Student: The target is a bacterial MIP18 family-like domain-containing protein: MDAIMKKKLQSVLERVKDPETNLAISELGLVERFRYHPAQNKLSVFLNPVRPGKVCCSIISSLLLSSTLKDLMNELHKEFPDLYLERAQ

The starting binder is: GPQAEAERYLREWMRVGEQFMEAVRQYRDARRARSPEAPRIQERVRELFQEHVAVGRRWMAAMERWARALAN

Predicted structure:
Amino acid sequence: MDAIMKKKLQSVLERVKDPETNLAISELGLVERFRYHPAQNKLSVFLNPVRPGKVCCSIISSLLLSSTLKDLMNELHKEFPDLYLERAQ
Amino acid sequence: GPQAEAERYLREWMRVGEQFMEAVRQYRDARRARSPEAPRIQERVRELFQEHVAVGRRWMAAMERWARALAN
């Protein structure tokens, strides 16, 4: 993964914000790492482990399953329109 | 043993997760009230999420150690 790609990835992490915390993904630390697969022209997104607390408080679920993750993937697609993007487990 | 270790990390992971969720609620309330404390609470939210992740990684490592012990 080259330096230009790394800079674009960091830029995305800094500009996508979670509305519940008003923290950028880079400030919160939601993304553990990216893995680029040149043979498949694919970028895998690895999230840090998060376990929801009690059901009555679903804020963590909102961070992981909300529009924030969709906004991340959309912004990654804008930066890398020719890459296949996936969320890795 | 390795099972007891994994269970202890799981309990700690859940406890820190509940602390994180409470801090987010406090931040939301402080933001809606326009409290001057909101930035300090936001910093605590960030710190608790990072602690939650760190404990989760320790739990994952403990689970792997337990699985290897069962395989031997």

Where do they meet?

Tutor: Two binder helices cover the target's T21 to L23 loop, L28 and L30, the N48 to R51 loop, and helical I60. All structures and binding effects here come from prediction, not laboratory measurement. Each mutant is compared with the reference, the best design so far.

Student: Binder R57 forms a salt bridge with target E32, hydrogen-bonds to N48 and packs against P49. What does R57->F do?

Tutor: It is predicted to be strongly deleterious, with no reliable docking. A phenyl ring supplies neither charge nor hydrogen bonds, which this spot probably favors.

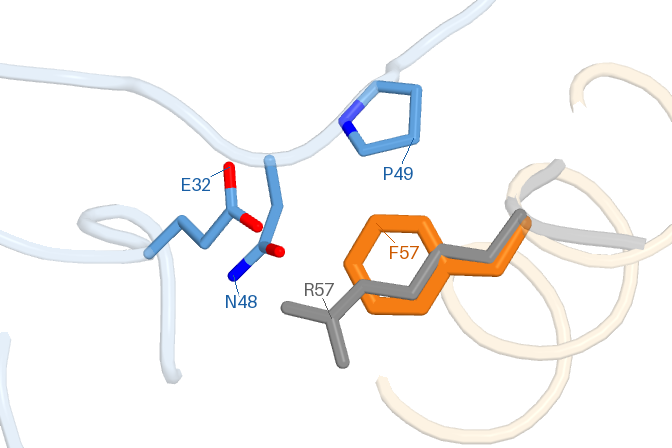
R57->F overlaid on the reference pose near E32, N48 and P49, with the old side chain gray, the new orange and target residues blue. In every panel, a dashed line is a polar contact in that particular model; the text follows the consensus of the predictions, so the two can differ.

Student: Binder Q42 hydrogen-bonds to the backbone of target T21 and N22 and rests on L23. And Q42->G?

Tutor: This is predicted to be strongly deleterious, leaving the pose uncertain. Glycine removes the amide that holds the loop and may also loosen the helix.

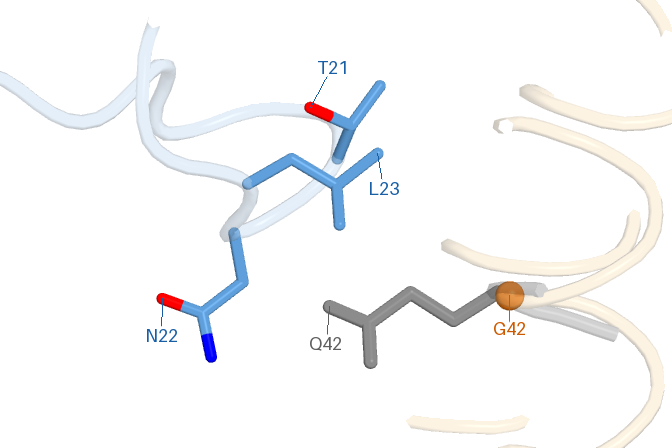
Q42->G overlaid on the reference pose near T21, N22 and L23.

Student: What about E18->Q, where the binder's glutamate lies against target K54?

Tutor: The change is predicted to be deleterious, and no dependable pose emerges. Lost attraction to the lysine is a possible cause.

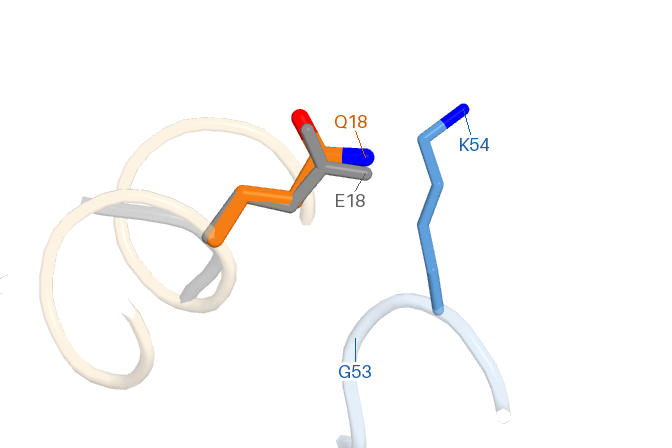
E18->Q overlaid on the reference pose near G53 and K54.

Student: Binder V53 packs against target N48. How does V53->N fare?

Tutor: It is predicted to be deleterious, without a settled placement. Asparagine is more polar and a poor helix former, so it may pack less well.

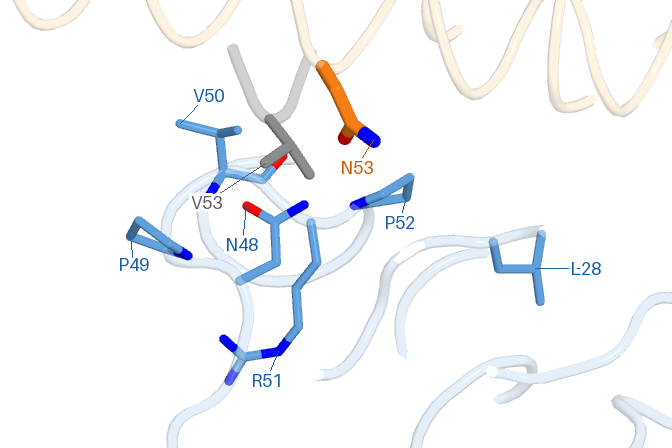
V53->N with target L28 and N48 to P52.

Student: Binder R25 makes no consistent target contact. Does R25->M matter?

Tutor: The mutation is predicted to be deleterious, and the docking becomes unreliable. The contacts don't explain why.

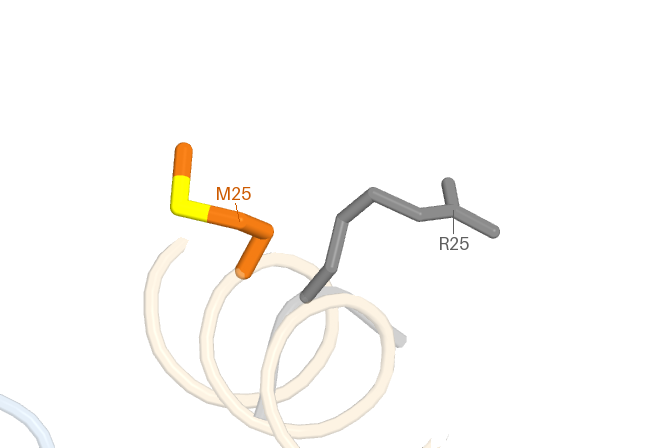
R25->M, with no target residue near enough to draw.

Student: And R28->M? That binder arginine only grazes target E20.

Tutor: This one is predicted to be strongly deleterious, with no trustworthy pose. Positive charge near E20 may matter more than the faint contact suggests.

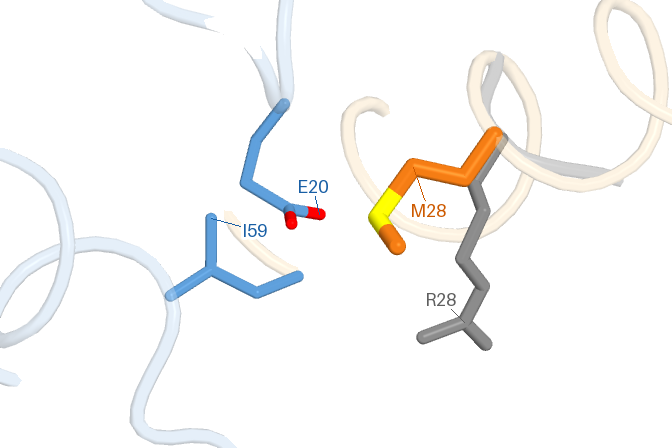
R28->M overlaid on the reference pose near E20 and I59.

Student: Back at binder R57, with its links to E32, N48 and P49, what about R57->K?

Tutor: Lysine is predicted to be beneficial, and this mutant becomes the reference. It keeps the N48 hydrogen bond and P49 packing but drops the E32 salt bridge, so that bridge seems dispensable. A slimmer charged donor may simply fit better.

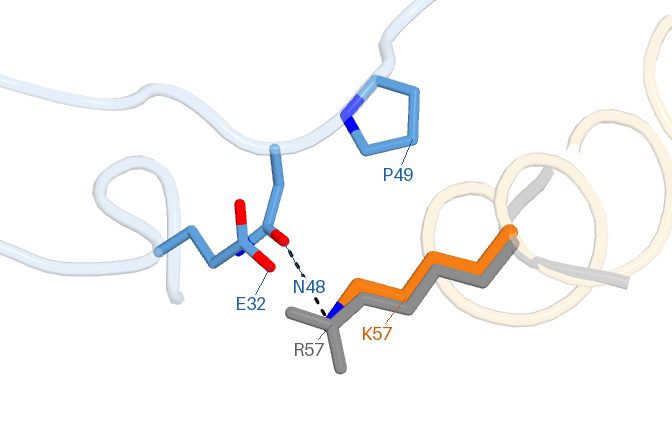
R57->K with target E32, N48 and P49.

Student: Binder G56 just brushes target P49. What happens with G56->W?

Tutor: It is predicted to be strongly deleterious. Tryptophan packs against P49 and V50, but the pose shifts and binder W13 loses P49, V50 and R51. The ring probably crowds out existing packing.

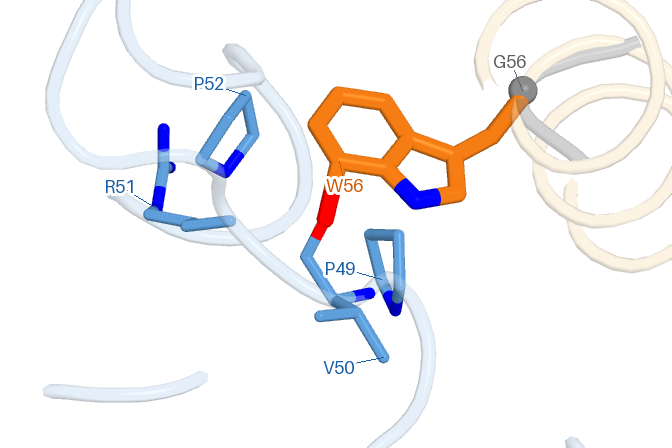
G56->W near target P49 to P52, with the old binder overlaid on the new pose.

Student: Binder M21 leans on target I60. How about M21->D?

Tutor: Aspartate is predicted to be beneficial and is carried forward. It forms a salt bridge with R51, hydrogen-bonds to S58 and the backbone of I59 and I60, and packs against S58 and I59. Binder M14 also gains R51, while E18 leaves K54. The carboxylate likely caps the start of a target helix, where backbone NH groups need partners.

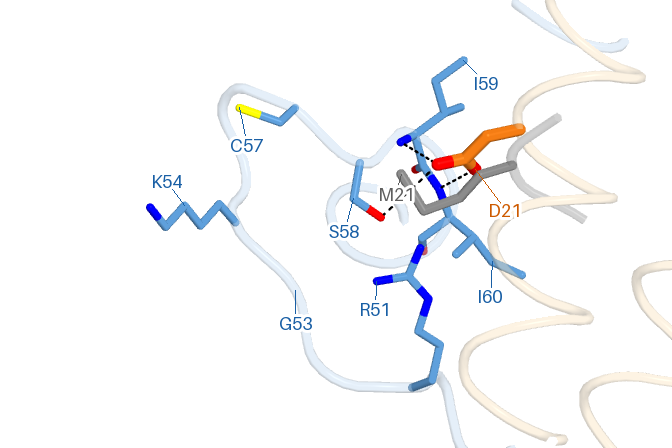
M21->D with target R51, G53, K54 and C57 to I60.

Student: Binder R58 has no lasting target contact. What does R58->E do?

Tutor: The charge reversal is predicted to be neutral, so the reference stands. Glutamate finds no steady partner either.

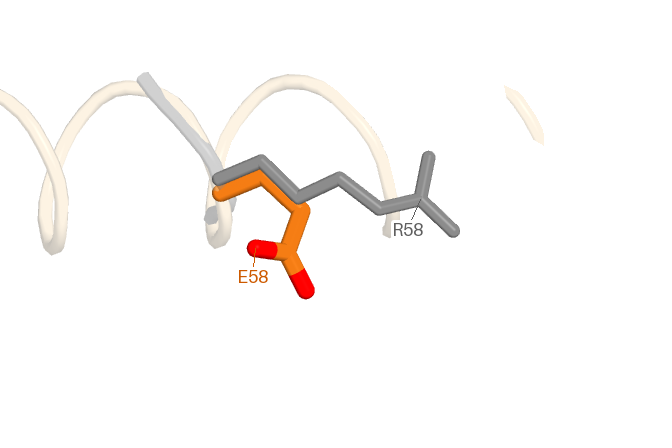
R58->E, with no target residue near enough to draw.

Student: Binder L10 began against target R51 but no longer touches it consistently. And L10->D?

Tutor: This is predicted to be beneficial and joins the reference. D10 forms a salt bridge with R51, which presumably outweighs the loss of binder D21's hydrogen bond to S58.

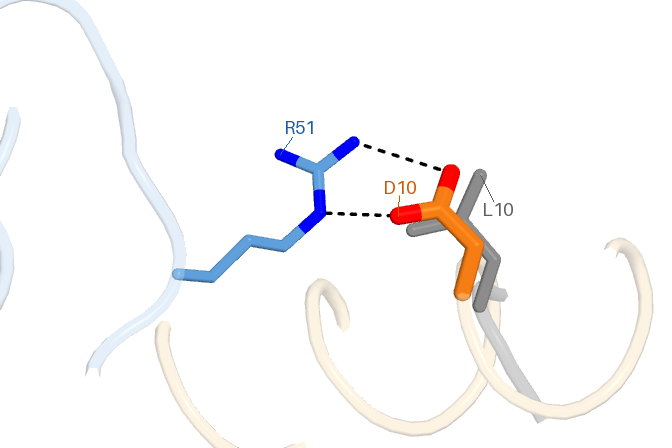
L10->D with target R51.

Student: Binder Q50 hydrogen-bonds to target E27's backbone. What about Q50->R?

Tutor: It is predicted to be neutral, and Q50 stays. Arginine bonds to the backbone of both S26 and E27, but an extra bond may add little where water competes.

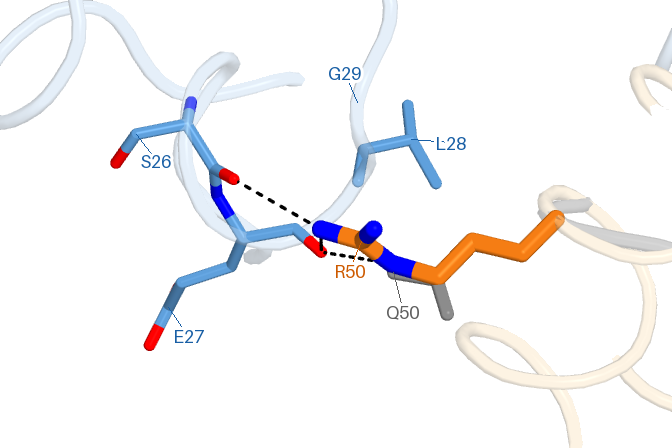
Q50->R with target S26 to G29.

Student: What does D10->V do, given that binder aspartate's salt bridge to target R51?

Tutor: Valine is predicted to be deleterious. Like the leucine before it, it makes no steady contact, which suggests that charge is what counts here.

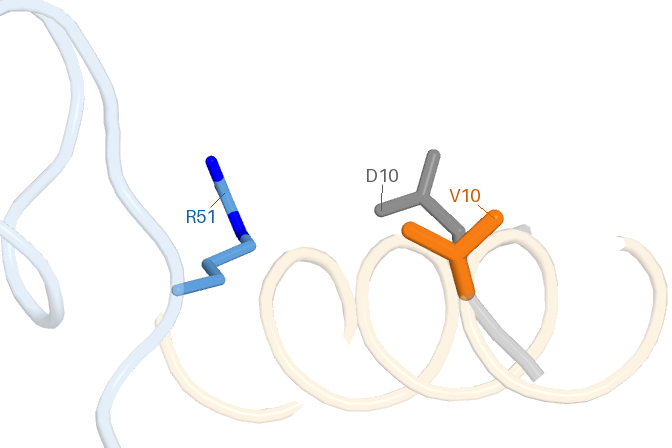
D10->V with target R51.

Student: Binder M14 packs against target R51. How does M14->Y compare?

Tutor: The swap is predicted to be neutral and is not kept. Tyrosine also lies against R51, so either side chain apparently provides enough surface.

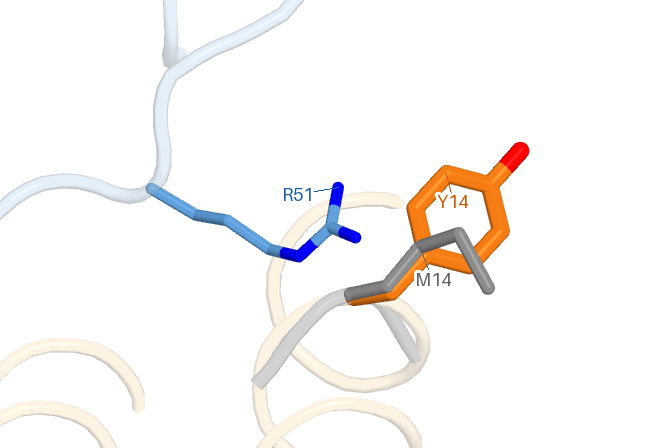
M14->Y with target R51.

Student: Binder R25 now grazes target I59. What about R25->S?

Tutor: Serine is predicted to be neutral and is left out. It still skims I59, while binder D21 regains its S58 hydrogen bond and K57 loses its bond to N48, changes that may offset each other.

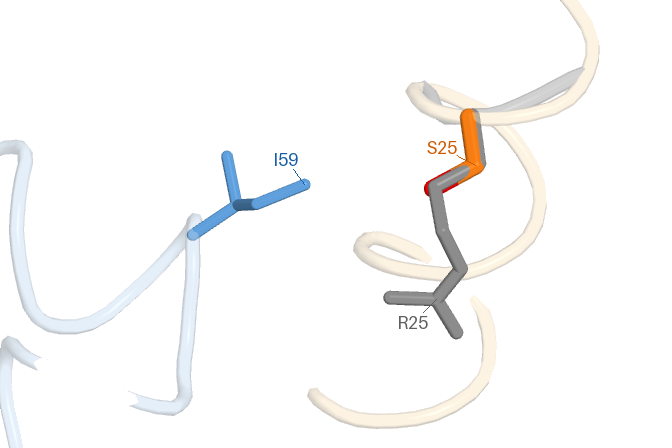
R25->S with target I59.

Student: And R25->K, from that same light touch on I59?

Tutor: That is also predicted to be neutral, so R25 remains. Lysine packs against I59 without evident gain, suggesting this contact contributes little.

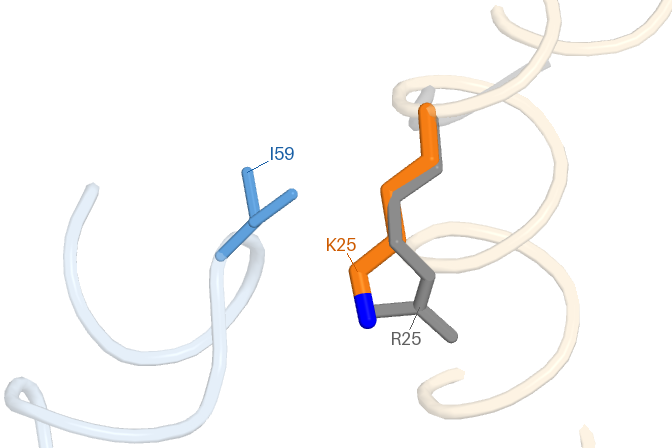
R25->K with target I59.

Student: Binder R28 now has a salt bridge to target E20. What does R28->K do?

Tutor: It is predicted to be neutral, leaving the reference unchanged. Lysine keeps the bridge, and binder D21 recovers its S58 hydrogen bond. Taken with the methionine result, this points to a need for positive charge.

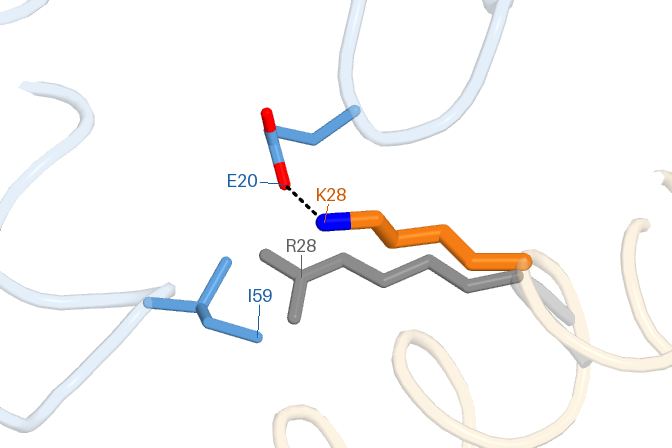
R28->K with target E20 and I59.

Student: Binder H52 hydrogen-bonds to target R51's backbone and packs against R51 and I60. And H52->W?

Tutor: The mutation is predicted to be strongly deleterious. Tryptophan packs against V50 instead, and the hydrogen bond goes. Binder W13 loses P49 and M14 trades R51 for C56, though D21 gains a bond to S58's backbone. The larger ring probably cannot fit histidine's niche.

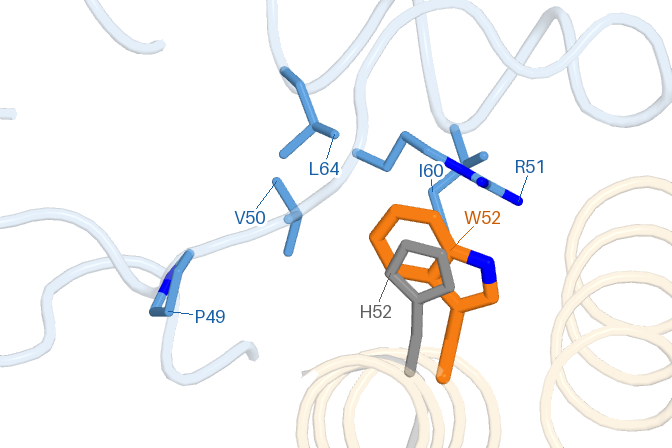
H52->W with target P49, V50, R51, I60 and L64.

Student: Which design comes out best overall?

Tutor: The one carrying R57->K, M21->D and L10->D, predicted to be far better than the start, with a confidently modelled interface: GPQAEAERYDREWMRVGEQFDEAVRQYRDARRARSPEAPRIQERVRELFQEHVAVGKRWMAAMERWARALAN

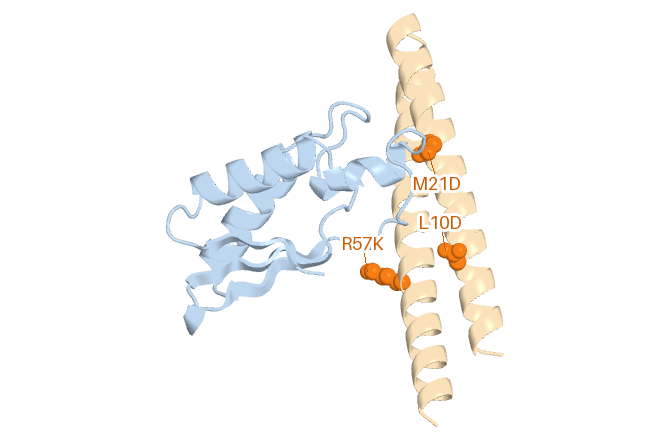
The final complex, target pale blue and binder pale orange, with side chains that differ from the start as orange spheres.

Student: So what does this target want from a binder?

Tutor: The predictions favor hydrophobic packing surrounded by well-placed polar groups. Binder F49 and F20 cover target I60 and L63, with F49 also reaching L28, L30 and V50, while W13 covers P49 to P52. These three are not mutated, so their role is inferred from contacts.

Around them, the binder does best with aspartate at 10 for target R51, aspartate at 21 for the I59 and I60 backbone, a positive charge at 28 for E20, and lysine at 57 for N48 and P49. The predictions also favor keeping Q42 and H52 for their backbone hydrogen bonds, along with V53 and E18. They argue against tryptophan at 52 or 56, hydrophobic replacements at 10, 28 or 57, and methionine at 25.